Researcher: The target is 2,3,4,5-tetrahydropyridine-2,6-dicarboxylate N-succinyltransferase: MSLQQTIENIWDNRDLLQNEDSKKAIREVISLLDSGELRVAEPTENGWQVNEWVKKAVVMYFPIQKMETIEVGPFEFHDKIPLKRNYAEKGVRVVPHAIAREGSFVASGVILMPSYVNIGAYVDSGTMVDTWATVGSCAQIGKNVHLSGGVGIGGVLEPLQAAPVIIEDDCFIGSRCIVVEGVHVEREAVLGANVVLTASTKIIDVTGDEPVEIKGRVPARSVVIPGSYTKQYPAGEYQVPCALIIGQRKESTDKKTSLNDALRENNVAV

The starting nanobody, numbered sequentially along its chain: QVQLVESGGGLVQPGRSLRLSCAASGYISRFKFRAWYRQAPGKQRELVASIGPYGTTYYADSVKGRFTISRDNGKNTVYLQMNSLKPEDTAVYYCNVGVKIYWGQGTQVTVSS

Here is the predicted structure of the unmutated complex.
Amino acid sequence: MSLQQTIENIWDNRDLLQNEDSKKAIREVISLLDSGELRVAEPTENGWQVNEWVKKAVVMYFPIQKMETIEVGPFEFHDKIPLKRNYAEKGVRVVPHAIAREGSFVASGVILMPSYVNIGAYVDSGTMVDTWATVGSCAQIGKNVHLSGGVGIGGVLEPLQAAPVIIEDDCFIGSRCIVVEGVHVEREAVLGANVVLTASTKIIDVTGDEPVEIKGRVPARSVVIPGSYTKQYPAGEYQVPCALIIGQRKESTDKKTSLNDALRENNVAV
Amino acid sequence: QVQLVESGGGLVQPGRSLRLSCAASGYISRFKFRAWYRQAPGKQRELVASIGPYGTTYYADSVKGRFTISRDNGKNTVYLQMNSLKPEDTAVYYCNVGVKIYWGQGTQVTVSS
């Protein structure tokens, strides 16, 4: 049986969790996630593929791990999941007191300001995870992304079929943005400060002659700001938050210049 | 830039053995996961055997008991010992480092009377 077939078999026959061979297989998946050799979701020629069997292994990792106390000077933790280690060898800068859990991947050239990276998350090279940003369980963060201060990238372990949040290469995610519920932010997008995206948040493209509404996806190179729309309720008329696509970033091999131009030309607060 | 060098393929008669080798160099040698895939003409590439970071091995049902994957960490080399070869084992065999991340060029194995 392959590793995938082994994990699927344990999932369908949970009494097998007692077996050391089963625990070893689950720990192999966690080790592969930790090194980036395996991903919860990955790009393919046909789009992103979610590897549900990997999520199954992450879920089953918790019951096979023991609670342990970790002491760090005046701080104490009591948890089942170890902290990620060996950052110097990995080429990752980690500013006190940033934490990443075992089973997250953080590529060379990443900077972790005081922030949190959860199990199953993948953070690709050159990305900045700024102060108080959170990369939730299984979230996929591309290369050269900027997660500004206080950004919340939501996690997902259950339900298994739920897609993780995906932030593709070269995106800029402004201060205090919230991106949750499997929202997909395509390459080179720019989110201004305080943009909140859930699976149900309206994303309204207002760049053309008439509005175009979408949900759950920010198209490549979109420039997005917070907005609102009027909604009628039995109790009256109210303003409901949404996101507005107000422009597009120019295609360019000079990613820094195209970002700076988009921010300036669209008057985007970050 | 990283190279995967496969060797050991060839033409053999049914019931004979071959040993495939795959040496990894450079950056990808830091990856611990190793696998062999194969692709017969007109078919999809399929996993044959893998060995994980802790040495746990996995085999396709079609090769279980006949093939053995092993590795030499000192040489960054993975091996596939293929015993009791059958005509249905005829394929191009590919070395894989990382779970489907890095691939060798492939080596032809032909099992024919």

Modeller: All structures and binding outcomes here are computed, and none is measured.

Researcher: The binder's T56, in CDR2, rests against target E28. How would you characterise the effect of T56→W?

Modeller: Very favourable: predicted binding improves greatly, and this design becomes the baseline. Tryptophan keeps the E28 contact, adds a backbone hydrogen bond there, and reaches target S2, L3 and K24. Its added nonpolar surface may help, though contacts also shift elsewhere: binder R30 gains some and V99 loses some.

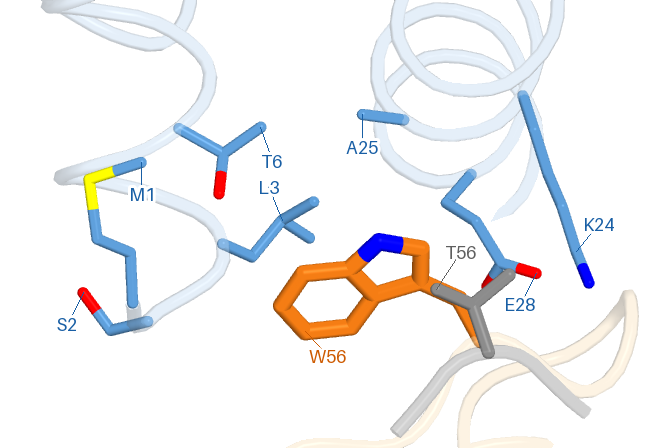
T56→W near target L3, K24 and E28, with the old side chain gray, the new one orange and target residues blue. Here and below, any dashes link polar atoms that lie close in one sampled model; the description keeps to bonds found in a majority of the models.

Researcher: Binder Y58, also in CDR2, lies against target M1 and S2. How do you rate Y58→F?

Modeller: Neutral, most likely, so the baseline keeps tyrosine. Phenylalanine touches the same residues, suggesting that the hydroxyl contributes little.

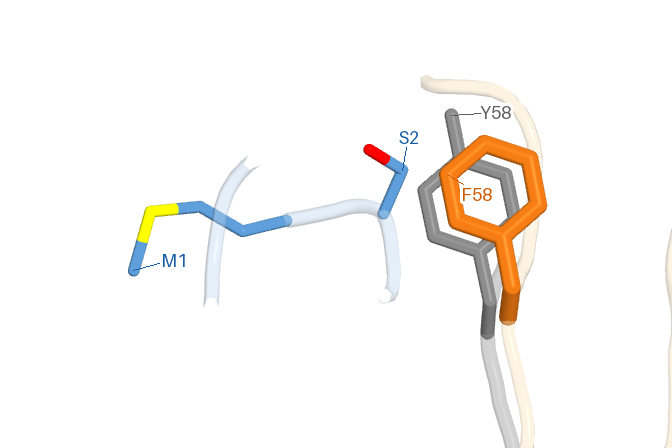
Y58→F beside target M1 and S2.

Researcher: In CDR1, binder K32 makes a backbone hydrogen bond with target E37. Is K32→M worth it?

Modeller: Probably not; binding is predicted to fall sharply, and lysine stays. The design has no reliable placement on the target. A backbone bond alone doesn't explain this, but lysine's positive charge may matter near the acidic E37.

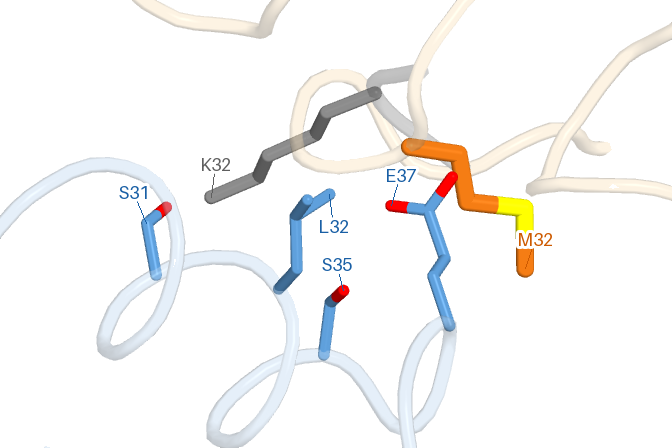
K32→M overlaid on the baseline pose, near target L32, S35 and E37.

Researcher: Binder Y54, in CDR2, touches target R27, E28 and S31, with a backbone hydrogen bond to E28. Is Y54→L a gain-of-affinity replacement?

Modeller: Yes, predicted affinity improves, and L54 joins the baseline. Leucine keeps all those contacts, so they don't explain the gain. A compact, branched side chain may simply sit better against this target helix.

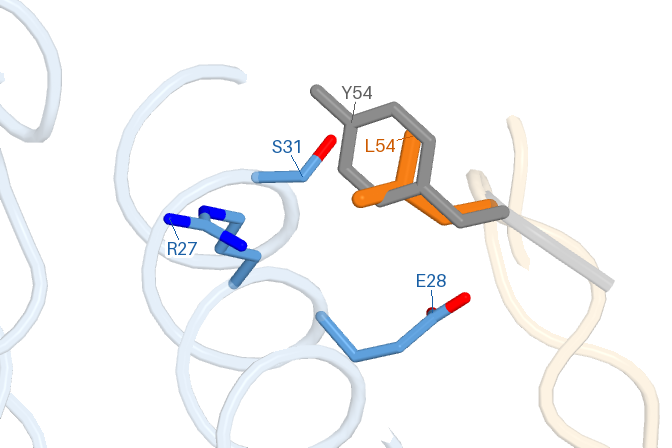
Y54→L beside target R27, E28 and S31.

Researcher: Binder F33, in CDR1, leans on target L32 and has a backbone hydrogen bond with E37. What effect does F33→K have?

Modeller: A very unfavourable one: modelled binding suffers badly, so the baseline stands. No dependable pose emerges. A flexible, charged side chain is presumably a poor substitute for a ring against leucine.

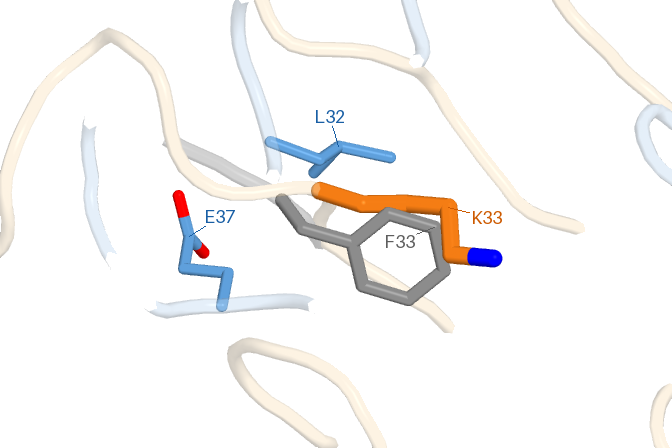
F33→K overlaid on the baseline pose, with target L32 and E37.

Researcher: Back at binder Y58, which touches target M1 and S2, how does Y58→R rate?

Modeller: Harmful, most likely, and tyrosine stays. Arginine retains those contacts and reaches target L3, but binder W56 loses L3 and binder L54 loses target S31. Since phenylalanine is tolerated, an uncharged ring may suit this spot better.

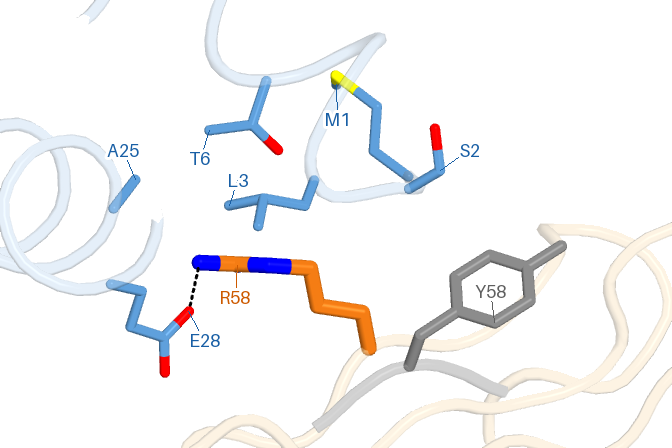
Y58→R near target M1, S2 and L3.

Researcher: I'm thinking about F33→V, where the binder's ring meets target L32 and its backbone bonds to E37. Worthwhile?

Modeller: Probably not; a large drop is predicted, and the baseline is unchanged. Valine keeps the bond and touches E37 but loses L32. Binder G55 and W56 lose their backbone bonds with target E28, while binder Y27 and S29 pick up target E89. Valine seems too short to hold the original arrangement.

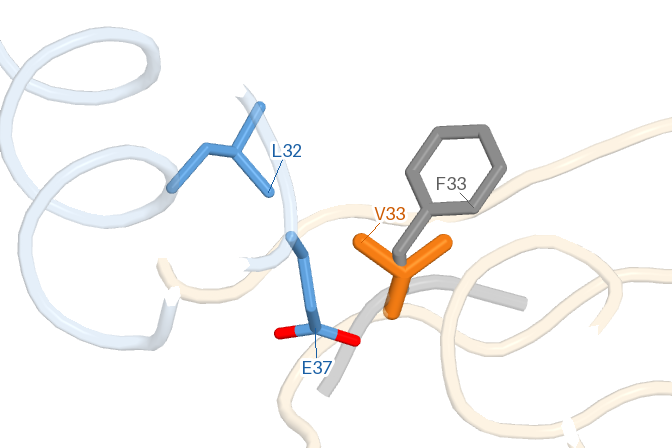
F33→V beside target L32 and E37.

Researcher: Does K32→V gain affinity, at the binder position with the backbone bond to target E37?

Modeller: No, it greatly reduces predicted affinity, so K32 remains. The binding pose is again uncertain. Both long and short nonpolar replacements fare badly, which hints that lysine's charge matters, to the target or to the loop's own shape.

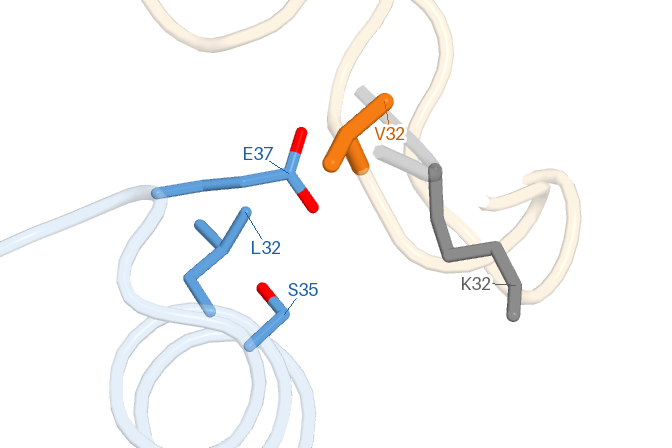
K32→V overlaid on the baseline pose, near target L32, S35 and E37.

Researcher: How would you characterise F33→W, given the binder phenylalanine's contact with target L32 and backbone bond to E37?

Modeller: Strongly unfavourable: computed binding falls a long way, and F33 stays. The design finds no convincing position. Being aromatic is apparently not enough, and the double ring may be too bulky.

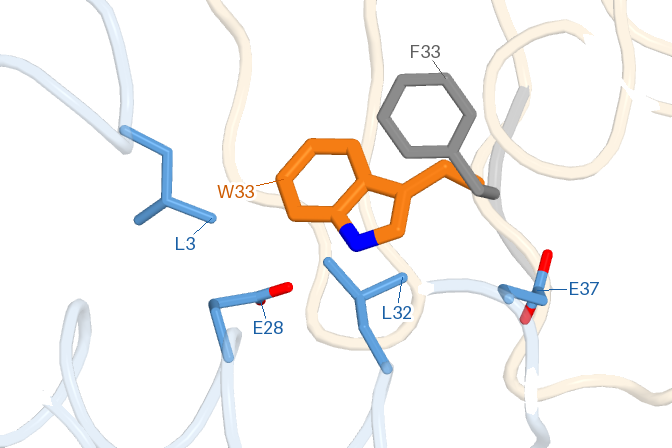
F33→W overlaid on the baseline pose, among target L3, E28, L32 and E37.

Researcher: Binder R30, in CDR1, touches target S35 and F105 and hydrogen-bonds to the S35 backbone. Your rating for R30→H?

Modeller: Most likely neutral, so the baseline retains arginine. Histidine makes no lasting contact with the target, which suggests that arginine's contacts add little.

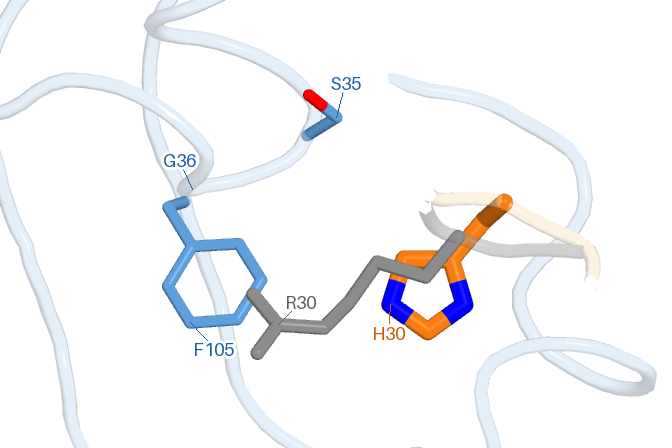
R30→H near target S35, G36 and F105.

Researcher: Binder L54 sits against target R27, E28 and S31, with a backbone bond to E28. Is L54→M worth making?

Modeller: Probably not; binding is expected to fall, and leucine stays. Methionine keeps the bond and the E28 and S31 contacts but loses R27. Tyrosine reaches R27 and also trails leucine, so shape probably matters beyond that contact.

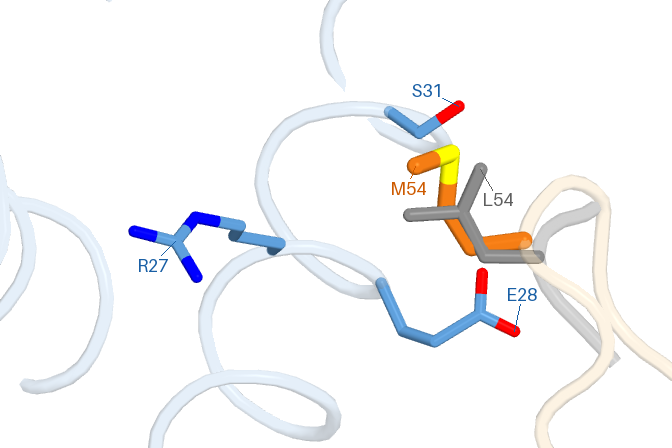
L54→M beside target R27, E28 and S31.

Researcher: In CDR3, binder V99 touches target L32 and E37. Is V99→Y a gain-of-affinity replacement?

Modeller: Yes, modelled affinity improves, and Y99 enters the baseline. Tyrosine gives up L32, keeps E37 and reaches target L38 and W53. The longer ring plausibly covers a hydrophobic patch that valine leaves exposed.

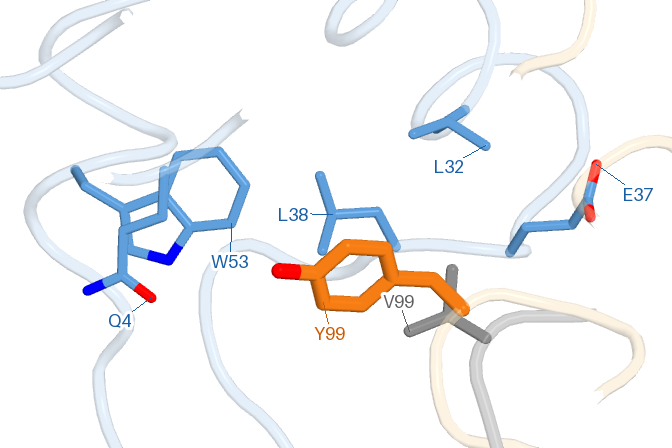
V99→Y near target L32, E37, L38 and W53.

Researcher: What is the effect of F33→S, replacing the binder ring that contacts target L32 beside the backbone bond to E37?

Modeller: Very unfavourable: predicted binding drops steeply, and the baseline holds. No trustworthy pose appears. Small, polar serine presumably leaves L32 uncovered, consistent with the valine result.

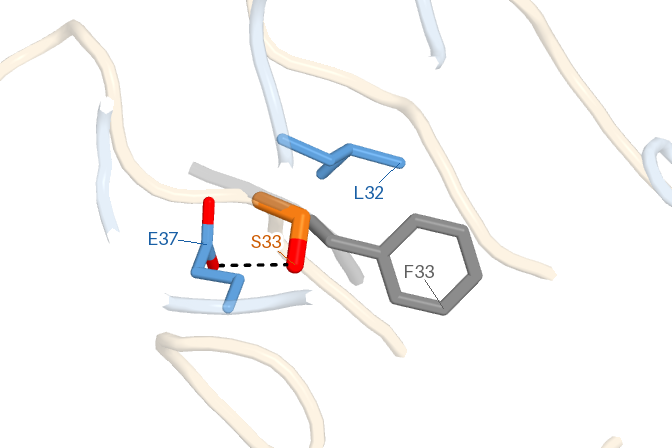
F33→S overlaid on the baseline pose, with target L32 and E37.

Researcher: How do you rate F33→Y together with W56→V? Binder F33 touches target L32 and has its backbone bond to E37. Binder W56 now covers target S2, L3, T6, K24, A25 and E28, with a backbone bond to E28.

Modeller: Beneficial, most likely, and both enter the baseline. Y33 preserves phenylalanine's contacts, while V56 keeps only K24 and E28, including the bond. Binder Y58 gains target L3 and T6, binder Y59 forms a backbone bond with target M1, and binder L54 loses target S31. Valine may leave room for Y58 to settle in, but neither replacement appears alone, so neither can take the credit.

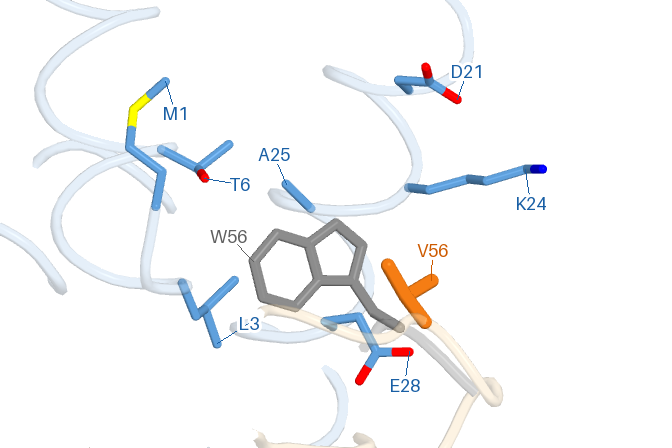
W56→V near target L3, T6, K24 and E28.

Researcher: Which design is best overall?

Modeller: That one. It carries F33→Y, Y54→L, T56→V and V99→Y relative to the start, and is predicted to bind far better, with a confidently modelled interface.

Its sequence: QVQLVESGGGLVQPGRSLRLSCAASGYISRFKYRAWYRQAPGKQRELVASIGPLGVTYYADSVKGRFTISRDNGKNTVYLQMNSLKPEDTAVYYCNVGYKIYWGQGTQVTVSS

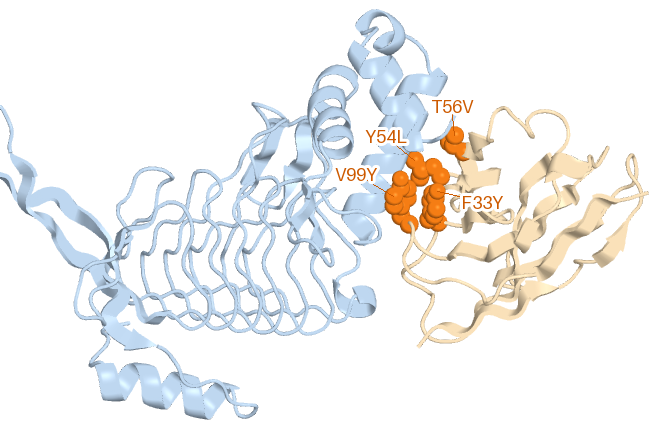
The final complex, with the target pale blue, the binder pale orange and side chains that differ from the start as orange spheres.

Researcher: What does this target want from a binder?

Modeller: The predictions favour backbone hydrogen bonds to target E37 and E28, surrounded by well-fitted, largely nonpolar side chains. The binder's most sensitive positions are 32 and 33. They call for lysine at 32 and a single aromatic ring at 33 against target L32, either phenylalanine or, at least alongside V56, tyrosine.

In the binder's CDR2, leucine is preferred at 54, against the target helix bearing R27 and E28. Position 56 suits a hydrophobic residue, tryptophan or, with Y33, valine. Position 58 favours tyrosine or phenylalanine against the target's N-terminus. In CDR3, tyrosine at 99 reaches target L38 and W53, while R30 in CDR1 appears replaceable.

The predictions argue against nonpolar replacements at binder position 32, small, charged or oversized side chains at 33, methionine at 54 and arginine at 58.